Target, A-type ATP synthase subunit F from Methanococcoides burtonii: MELAVVGSSEFVTGFRLAGIKKIYEAKSDELESVVTKVLKDSDVGIFVIHEDDFNKLPEILRDTLSESVDPTVVTLGGTGESSNLREKIKQSVGVDLWK

Starting antibody Fv: VH: EVQLVESGGGLVQPGGSLRLSCAASGFTFSKHRMNWVRQAPGKGLEWVGEIRYKARGYTTHYAESVKGRFTISRDDSKNSLYLQMNSLKTEDTAVYYCARFVIVNRKTVPPQIYLDPWGQGTTVTVSS VL: DIVMTQTPLSLSVTPGQPASISCKSSQSLSEFQQLLARNWVLQKPGQSPQRLIYEASNRLSGVPDRFSGSGSGTDFTLKISRVEAEDVGVYYCMQLGYPPTFGQGTKLEIK

Predicted structure:
Amino acid sequence: MELAVVGSSEFVTGFRLAGIKKIYEAKSDELESVVTKVLKDSDVGIFVIHEDDFNKLPEILRDTLSESVDPTVVTLGGTGESSNLREKIKQSVGVDLWK
Amino acid sequence: EVQLVESGGGLVQPGGSLRLSCAASGFTFSKHRMNWVRQAPGKGLEWVGEIRYKARGYTTHYAESVKGRFTISRDDSKNSLYLQMNSLKTEDTAVYYCARFVIVNRKTVPPQIYLDPWGQGTTVTVSS
Amino acid sequence: DIVMTQTPLSLSVTPGQPASISCKSSQSLSEFQQLLARNWVLQKPGQSPQRLIYEASNRLSGVPDRFSGSGSGTDFTLKISRVEAEDVGVYYCMQLGYPPTFGQGTKLEIK
């Protein structure tokens, strides 16, 4: 089970520094394609996306992500500061992936 | 067992009204978007409209051919989907099916998005 | 609106022989739109439509392994490796983007 992150350079930087390997930098016009690719990746168990990028997706794709159990999808708001990243993911998936 | 059962079809004159019902069982109805699809005699399938679930504000969308005349609603406490048809035309003559919209996302296959199950259908005849 | 065009509209097959039904979208589809378009239903005589699962990995829902689906871009195909009497009916492709649209149907009969 791996964690994947999709988003802007600014959003993904904190995750890259936290050691996340599956980082997908995407512009707004690339989001649908990249998200679809992550959903097809059988190694990904947790998928993280900023709420602003999530809201740009087609509605059926948003529904697909919201109802997904595997991968478990986590939407994050605000600046995406790395100081609370670990706790936000822990609260969303019920386990600490860094321990 | 997942089931959808339509009812309320019948004979109605042009300009009349009719209300169809779809009773759902065997799944958590309130978490699924639902669809109406119709089939005119001897013809193929035509999508009529859809309704979202509560988390999506129960929003509805309609085929252009029925927009303004048909209204889809649901009652999650009764596991029921409804189609109110007003200003009926002869071209609305069809068997009407309800169908559940399903999203399945599994590790070993691409996400699957489909309509399952379909009900048995209820017949609406609009004739003078 | 995306128009789904099926060929052939009618198909008569000797039992045990293969069959192939094609469906083409009227416009290019994104990767996600292609997932919405990989859908087939079968309407057996006198019955309501029923979903076909054409990917081998979904055999748990009771569709025989002789059915397979393929396709990308604008072209989608349903194949039946060996047609049996129970396969008779009308096959529809569909896409579930907005608005949802269906192919015209392909009537499969046994010779």
């Amino acid at each position: 089970m791996e964690l994947a992150v999709v988003g802007s350079s600014e959003f993904v930087t904190g995750f890259r520094l936290a050691g996340i390997k599956k980082i997908y930098e995407a512009k707004s016009d690339e989001l649908e394609s990249v998200v679809t690719k992550v959903l097809k990746d059988s190694d990904v168990g947790i998928f993280v996306i900023h709420e602003d990028d999530f809201n740009k997706l087609p509605e059926i794709l948003r529904d697909t992500l919201s109802e997904s159990v595997d991968p478990t999808v986590v939407t994050l708001g605000g600046t995406g500061e790395s100081s609370n990243l670990r706790e936000k993911i822990k609260q969303s998936v019920g386990v600490d992936l860094w321990k | 067992e997942v089931q959808l059962v339509e009812s309320g079809g019948g004979l109605v004159q042009p300009g009349g009204s009719l209300r169809l019902s779809c009773a759902a069982s065997g799944f958590t109805f309130s978490k699924h978007r639902m669809n109406w699809v119709r089939q005119a005699p001897g013809k193929g399938l035509e999508w009529v409209g859809e309704i979202r679930y509560k988390a999506r504000g129960y929003t509805t969308h309609y085929a252009e051919s029925v927009k303004g005349r048909f209204t889809i609603s649901r009652d999650d406490s009764k596991n029921s989907l409804y189609l109110q048809m007003n200003s009926l035309k002869t071209e609305d003559t069809a068997v009407y099916y309800c169908a559940r919209f399903v999203i399945v996302n599994r590790k070993t296959v691409p996400p699957q998005i489909y309509l399952d199950p379909w009900g048995q259908g209820t017949t609406v005849t609009v004739s003078s | 609106d995306i128009v789904m065009t099926q060929t052939p509209l009618s198909l008569s097959v000797t039992p045990g022989q293969p069959a192939s039904i094609s469906c083409k979208s009227s416009q290019s589809l994104s990767e996600f739109q292609q997932l919405l378009a990989r859908n087939w239903v079968l309407q057996k005589p006198g019955q309501s439509p029923q979903r076909l699962i054409y990917e081998a990995s979904n055999r748990l829902s009771g569709v025989p392994d002789r059915f397979s689906g393929s396709g990308s871009g604008t072209d989608f195909t349903l194949k039946i490796s060996r047609v049996e009497a129970e396969d008779v009916g009308v096959y529809y492709c569909m896409q579930l983007g907005y608005p949802p649209t269906f192919g015209q149907g392909t009537k499969l009969e046994i010779k």

The site spans two helical stretches of the target, around Glu32 to Lys40 and Glu59 to Glu67, and adjoining loops. It combines hydrophobic Leu39, Ile60 and Leu61 with basic Lys40 and several acids, including Glu59, Asp63 and Asp70.

Binder residues are marked HC (heavy chain) or LC (light chain), and unmarked residues belong to the target. Numbering is sequential along each chain. All structures and outcomes are computed rather than measured, with each effect reflecting how a structure prediction model rates the interface. Each candidate is compared with the parent sequence, meaning the best design up to that point.

## Candidate 1

With HC p.Phe101Leu, HC p.Lys107Pro, HC p.Val109Glu and LC p.Pro100Tyr, the candidate ranks lower than the starting sequence. Beforehand, HC Phe101 rests against Ile60 and HC Lys107 forms a salt bridge with Asp70, while the other two positions make no stable contact. The candidate cannot be placed reliably on the target. Losing the positive charge beside Asp70 is one possible cause.

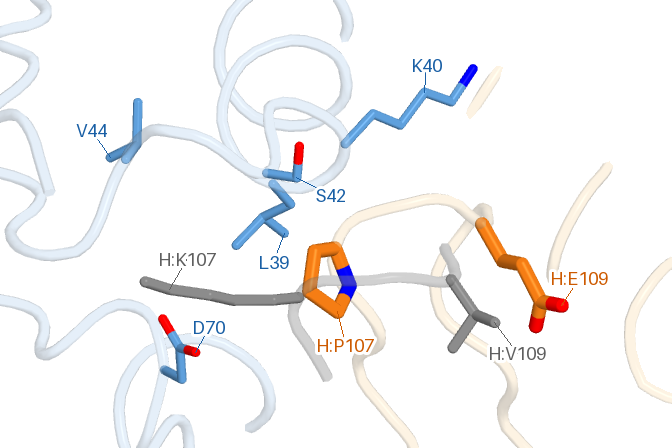
HC p.Lys107Pro and HC p.Val109Glu near Lys40, Ser42 and Asp70, with old side chains gray, new ones orange and target residues blue. Only one of the repeated predictions is pictured each time, with dashes for its possible hydrogen bonds; the text goes by what most predictions agree on, which may be fewer bonds.

## Candidate 2

Combining HC p.Arg33Tyr, HC p.Arg56Ser, HC p.Tyr58Gly and HC p.Asn105Leu leaves the ranking about the same, so the parent sequence stays. Both arginine salt bridges to Asp63 become hydrogen bonds, and HC Tyr33 also lies against that aspartate. HC Leu105 touches Thr64 in place of a hydrogen bond to Ser68, and HC Lys31 gains a salt bridge with Glu67. Gains and losses may cancel.

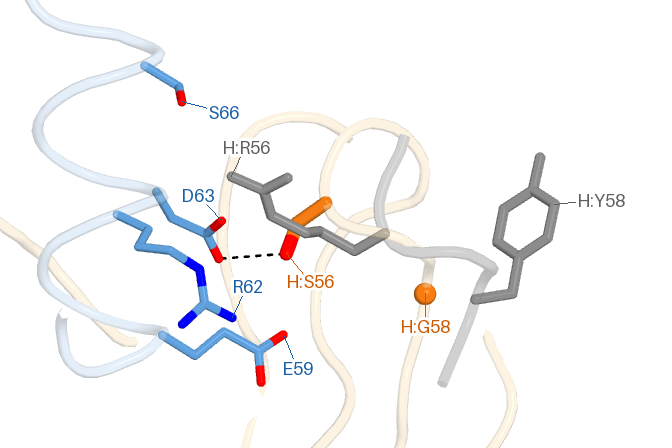
HC p.Arg56Ser and HC p.Tyr58Gly with Glu59, Arg62, Asp63 and Ser66.

## Candidate 3

The set HC p.Ile103Asn, HC p.Asn105Trp, HC p.Lys107Asn and LC p.Phe32Met ranks lower. In the parent sequence, these positions supply packing against Asp63 and Thr64, a hydrogen bond to Ser68, the Asp70 salt bridge and an aromatic ring over Ile60 and Leu61. No dependable arrangement emerges for the candidate, so the responsible substitution is unclear.

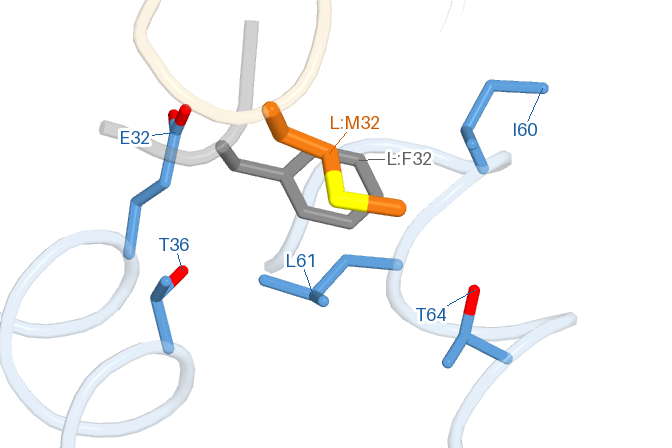
LC p.Phe32Met beside Glu32, Thr36, Ile60 and Leu61.

## Candidate 4

On its own, HC p.Pro111Leu ranks about level with the parent sequence and is not kept. The proline sits against Leu39, whereas the leucine only grazes Leu39 and Thr64. Salt bridges to Asp70 and Lys40 disappear as HC Arg52 gains one with Asp63. Leucine appears to add little useful packing here.

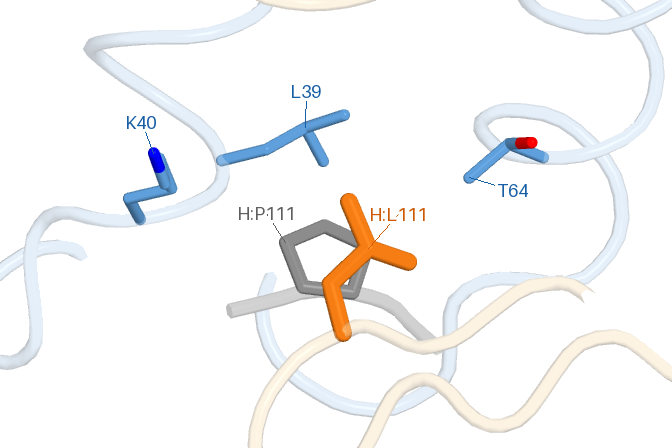
HC p.Pro111Leu with Leu39, Lys40 and Thr64.

## Candidate 5

Pairing HC p.Arg56Asn with HC p.Pro111Phe ranks far higher, and both substitutions are carried forward. HC Asn56 gives up the Asp63 salt bridge and only brushes Glu67, while HC Phe111 maintains contact with Leu39. The remaining charges change partners: HC Arg52 moves from Glu59 to Asp63, and HC Arg33 from Asp63 to Glu67. A broad ring may cover Leu39 better, or removing an arginine may ease crowding of positive charges, but the two effects cannot be separated.

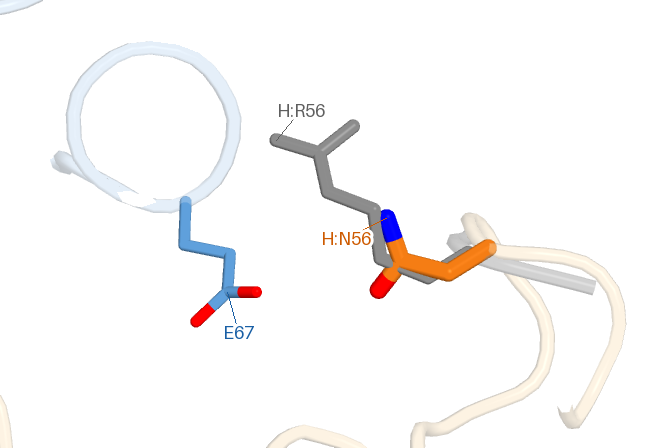
HC p.Arg56Asn near Glu67, with the old binder overlaid on the new pose.

## Candidate 6

Together, HC p.Arg106Thr, HC p.Phe111Leu, LC p.Phe32Trp and LC p.Leu60Asp rank far lower. HC Leu111 still meets Leu39, and LC Trp32 keeps Thr36, Ile60 and Leu61 but exchanges Thr64 for Glu32. Neither HC Thr106 nor LC Asp60 engages the target consistently. The binder shifts, returning HC Arg33 and HC Arg52 to their original partners. Replacing both phenylalanines may worsen the fit to the hydrophobic patch.

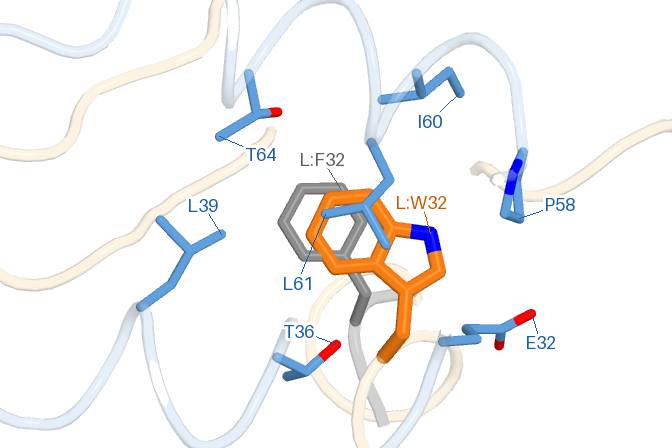
LC p.Phe32Trp among Glu32, Thr36, Ile60, Leu61 and Thr64.

## Candidate 7

The single substitution HC p.Phe101His ranks slightly higher and joins the parent sequence. Old and new rings alike only skim Glu67, although HC Phe111 now also reaches Thr64. A more polar ring may suit the acidic surroundings, but the direct contacts do not explain this small gain.

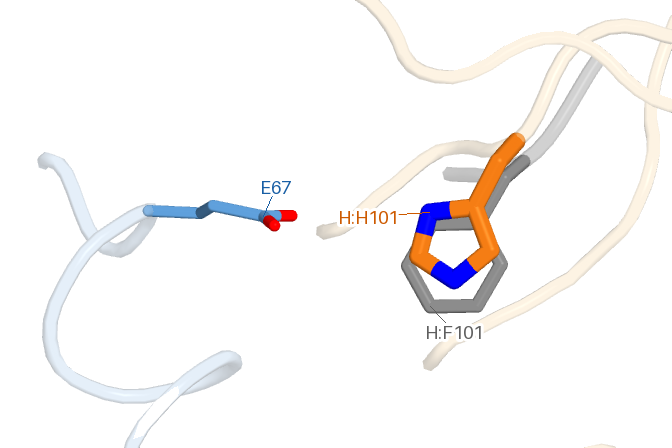
HC p.Phe101His beside Glu67.

## Candidate 8

A candidate bearing HC p.Arg33Tyr, HC p.Arg106Thr, HC p.Phe111Leu and LC p.Phe32Trp ranks lower. HC Arg33 bridges both Asp63 and Glu67 in the parent sequence, whereas the tyrosine hydrogen-bonds to and lies against Asp63 alone. In the shifted complex, HC Leu111 loses Thr64, and LC Trp32 gains Glu32 but loses Thr36, Leu39 and Thr64. Reduced packing across the two helices may contribute.

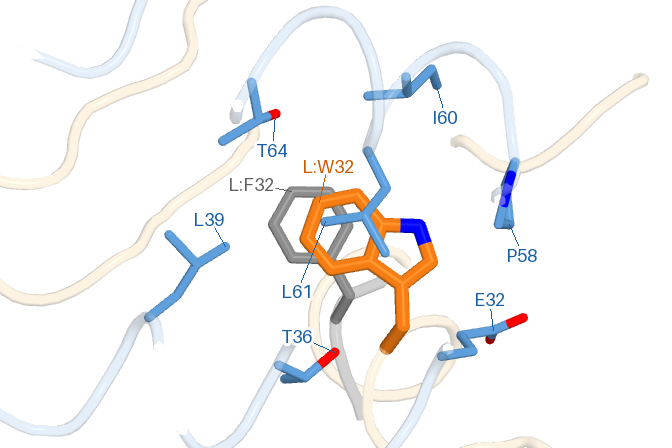
LC p.Phe32Trp with Glu32, Thr36, Leu39, Ile60 and Thr64.

## Candidate 9

HC p.Tyr53Arg makes no appreciable difference to the ranking and is set aside. Tyrosine packing against Glu67 gives way to a hydrogen bond with the Ser66 backbone. HC Lys107 gains a salt bridge with Asp43, while HC Phe111 loses Thr64. The added arginine finds no acidic partner in this model, and the exchanges seem to balance.

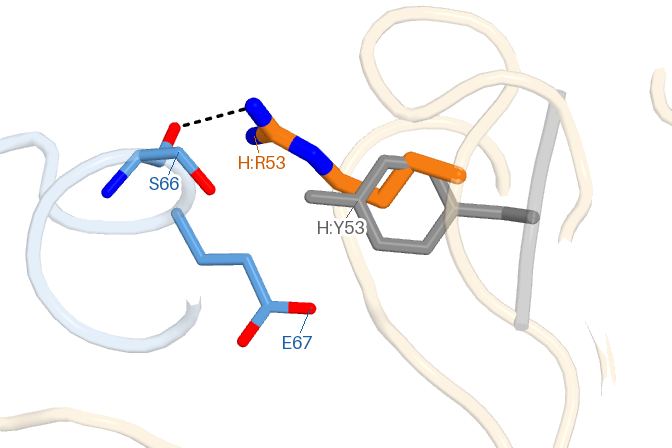
HC p.Tyr53Arg next to Ser66 and Glu67.

## Candidate 10

Introducing HC p.Arg33Tyr, HC p.Tyr53Arg, HC p.His101Phe and HC p.Ile103Thr lowers the rank. HC Arg53 now bridges Asp63 and Glu67, as HC Arg33 did. HC Tyr33 and HC Phe101 contact Ile60, and HC Thr103 retains Thr64 but not Glu67. The binder moves, and LC Phe32 loses Thr36. Reversing the slightly favorable histidine substitution may play a part, though the contacts offer no clear explanation.

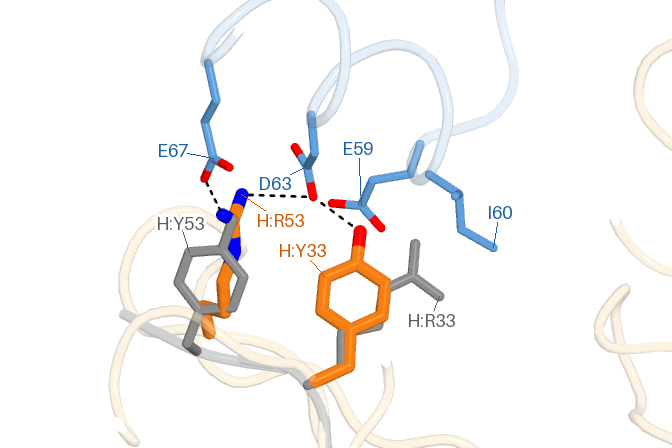
HC p.Arg33Tyr and HC p.Tyr53Arg with Glu59, Ile60, Asp63 and Glu67, the old binder superimposed on the new pose.

## Candidate 11

With HC p.Arg52Tyr, HC p.His101Arg, LC p.Ser30His and LC p.Gly97Leu, the design ranks far lower. The parent sequence has a salt bridge from HC Arg52 to Asp63 and a hydrogen bond from LC Ser30 to Glu32, while HC His101 and LC Gly97 lightly touch Glu67 and Ile60, respectively. Lost charge pairing or added bulk could be responsible, but the new complex is too uncertain to interpret.

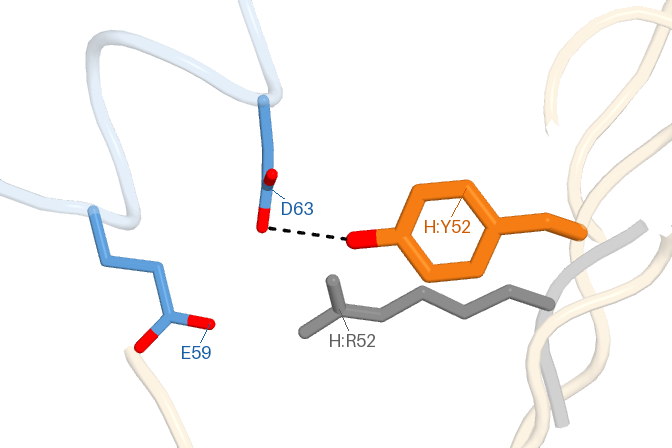
HC p.Arg52Tyr near Glu59 and Asp63.

## Candidate 12

The combination of HC p.Arg33Tyr, HC p.Phe111Leu, LC p.Ser30Asn and LC p.Phe32Trp ranks lower. LC Asn30 preserves the hydrogen bond to Glu32, and HC Tyr33 engages Asp63 as the binder shifts. HC Leu111 and LC Trp32 both lose Thr64, and the tryptophan also loses Leu39. This pair recurs from candidates 6 and 8, suggesting a shared packing defect.

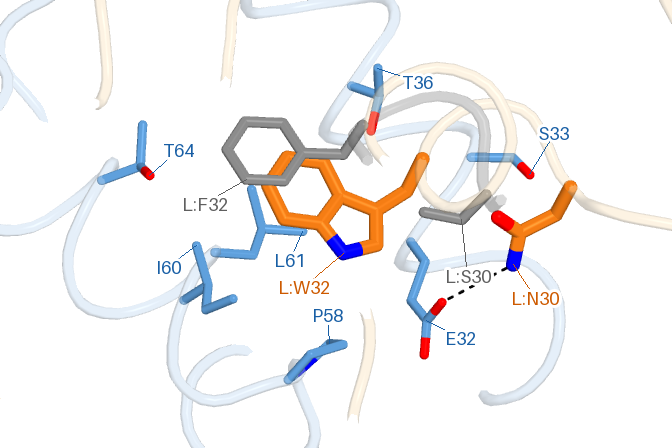
LC p.Phe32Trp and LC p.Ser30Asn with Glu32, Ser33, Thr36, Ile60 and Leu61.

## Candidate 13

The combination of HC p.Arg33Tyr, HC p.Ile103Thr, HC p.Arg106Thr and LC p.Ser30Asn ranks higher and becomes the parent sequence. HC Tyr33 trades the arginine's salt bridges for a hydrogen bond and packing at Asp63. As the binder shifts, HC Tyr53 joins it there and HC Arg52 pairs with Glu59. HC Thr103 keeps Thr64 but releases Glu67, LC Asn30 still bonds to Glu32, and HC Thr106 has no lasting contact.

Candidates 8 and 12 show a similar rearrangement but lack HC Phe111, LC Phe32 and HC Thr103. Its value therefore seems to depend on the surrounding residues, and no single substitution can be credited.

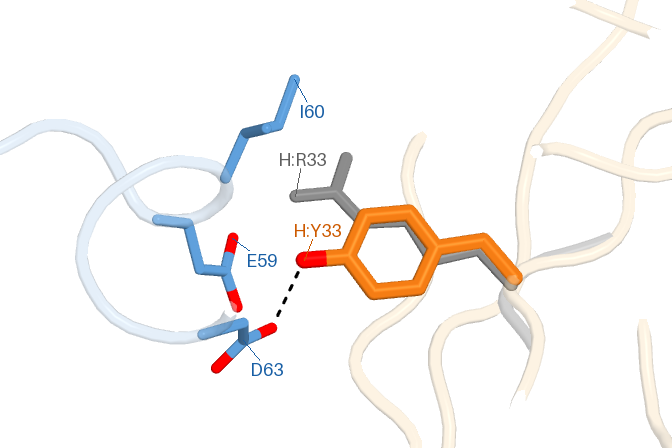
HC p.Arg33Tyr with Glu59, Ile60 and Asp63, the old binder overlaid on the new pose.

## Candidate 14

When HC p.Tyr33Val accompanies HC p.Asn56Lys, the candidate ranks lower. Valine loses the tyrosine's hold on Asp63. Lysine replaces the asparagine's hydrogen bonds to Glu59 and Asp63 with an Asp63 salt bridge and a bond to Ser66. HC Tyr53 no longer lies against Asp63, and HC Glu50 approaches the like-charged Glu59. Lost aromatic packing and this repulsion may outweigh the new ion pair.

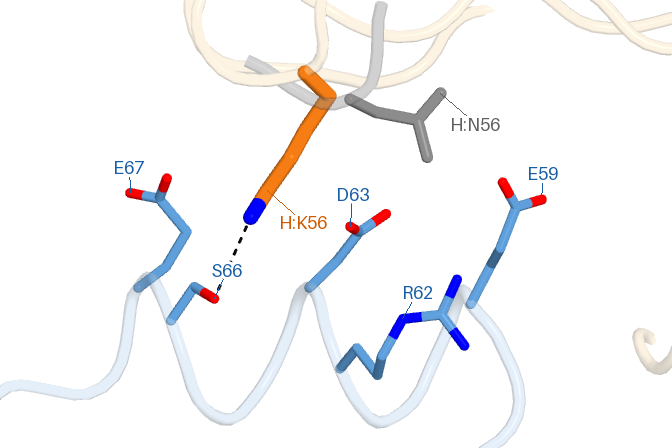
HC p.Asn56Lys among Glu59, Arg62, Asp63 and Ser66.

## Candidate 15

HC p.Lys107Asn alone ranks far lower. The lysine bridges to Asp70 and hydrogen-bonds to the Ser42 backbone, and without it the model finds no trustworthy placement. Asparagine is shorter and neutral, so both reach and charge probably matter. The result may also help explain candidates 1 and 3, which remove the same lysine.

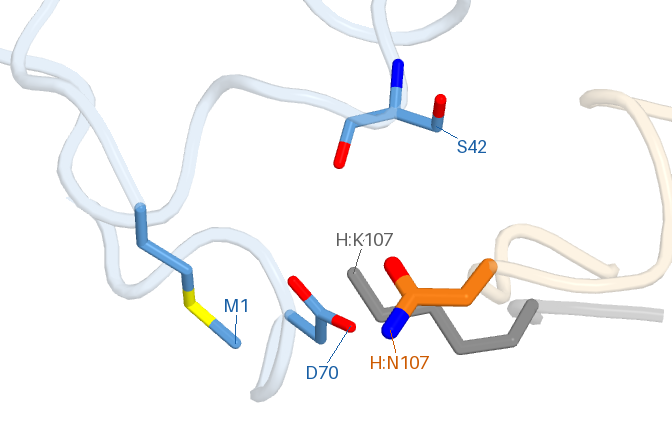
HC p.Lys107Asn with Met1, Ser42 and Asp70.

## Candidate 16

Substituting HC p.Thr59Arg, HC p.His101Leu, HC p.Ile113Ser and LC p.Asn30Ser gives a far lower rank. In the parent sequence, HC Thr59 and LC Asn30 hydrogen-bond to Glu59 and Glu32, respectively, and the other two residues sit at the edge of Ile60. The candidate's orientation is unresolved. Because LC Ser30 bonds to Glu32 in earlier designs, the HC substitutions are the likelier cause.

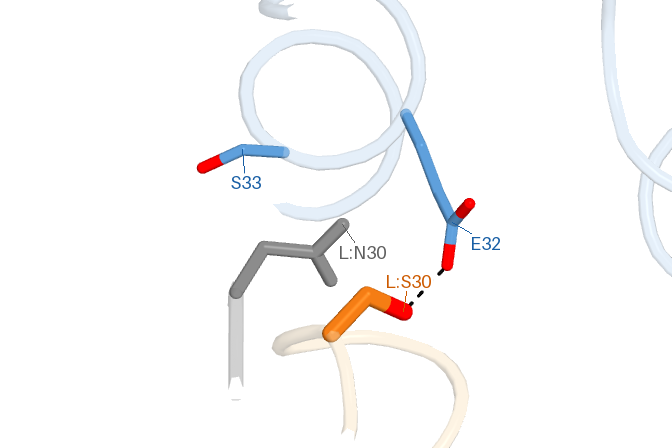
LC p.Asn30Ser beside Glu32 and Ser33.

## Candidate 17

Carrying HC p.Asn56Ser, HC p.Tyr58Gly, HC p.Asn105Leu and LC p.Asn30Ser, this candidate ranks lower. HC Ser56 bonds to Asp63 but no longer to Glu59, and HC Leu105 touches Leu39 without the asparagine's hydrogen bond to its backbone. LC Ser30 keeps Glu32, and HC position 58 remains disengaged. Elsewhere, HC Phe111 loses Thr36 and Leu61, and HC Arg52 nears the like-charged Arg62. These changes plausibly add up to a poorer fit.

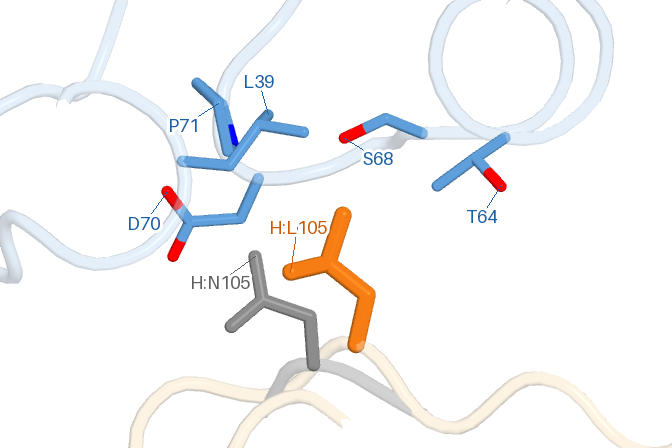
HC p.Asn105Leu with Leu39, Thr64, Ser68 and Asp70.

## Candidate 18

With LC p.Glu31His as its only substitution, the candidate ranks far lower. The glutamate forms a salt bridge with Lys40, lies along Ser33, Thr36 and Lys37, and bonds to Ser33 through its own backbone. No reliable complex is predicted with histidine. The likely reason is the loss of a negative charge facing two lysines, although the ring's shape may also matter.

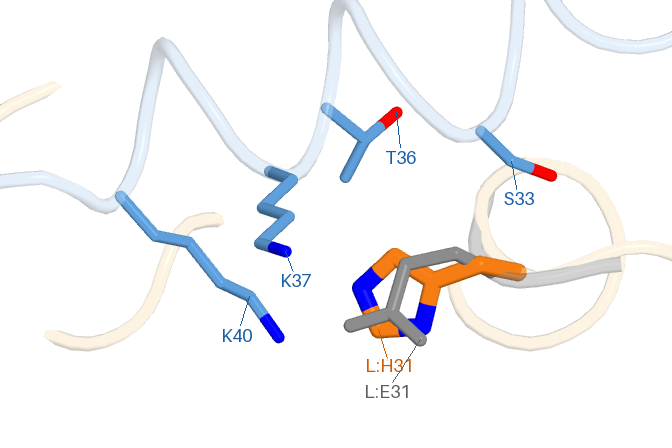
LC p.Glu31His with Ser33, Thr36, Lys37 and Lys40.

## Overall design and target preferences

Candidate 13 is the best overall, ranking far higher than the start with a confidently predicted interface. It carries HC p.Arg33Tyr, HC p.Arg56Asn, HC p.Phe101His, HC p.Ile103Thr, HC p.Arg106Thr, HC p.Pro111Phe and LC p.Ser30Asn.

Final sequence: VH: EVQLVESGGGLVQPGGSLRLSCAASGFTFSKHYMNWVRQAPGKGLEWVGEIRYKANGYTTHYAESVKGRFTISRDDSKNSLYLQMNSLKTEDTAVYYCARHVTVNTKTVPFQIYLDPWGQGTTVTVSS VL: DIVMTQTPLSLSVTPGQPASISCKSSQSLNEFQQLLARNWVLQKPGQSPQRLIYEASNRLSGVPDRFSGSGSGTDFTLKISRVEAEDVGVYYCMQLGYPPTFGQGTKLEIK

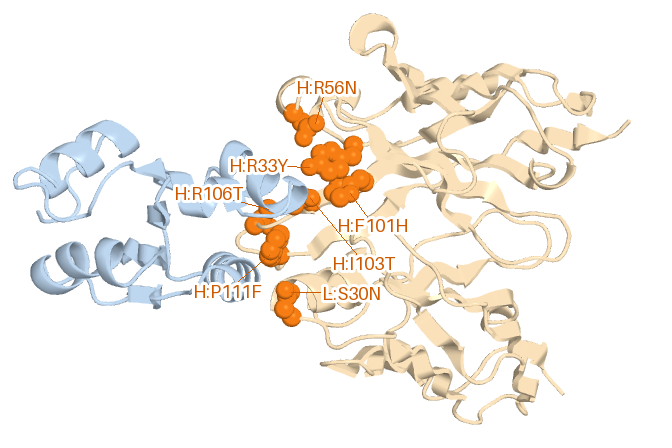
The final complex, with the target pale blue, the binder pale orange and side chains that differ from the start shown as orange spheres.

The predictions favor hydrophobic packing supported by specific charge pairs. The clearest evidence is for a long cation at HC 107, facing Asp70, and an acid at LC 31, facing Lys40. Phenylalanines at HC 111 and LC 32 are favored over the Leu39, Ile60 and Leu61 patch, although that evidence comes from combined substitutions. Around Glu59 and Asp63, the preferred arrangement uses HC Arg52 for charge, HC Tyr33 and HC Tyr53 for packing, and HC Asn56, HC Thr59 and framework HC His61 for hydrogen bonds. Small polar residues complete the interface: HC Thr103 at Thr64, HC Asn105 at the Leu39 backbone and LC Asn30 at Glu32.

The predictions argue against removing the charge of HC Lys107 or LC Glu31, or exchanging the two phenylalanines together for leucine and tryptophan. They also give no support to simply adding positive residues opposite the acidic helix, since no candidate that does so ranks higher.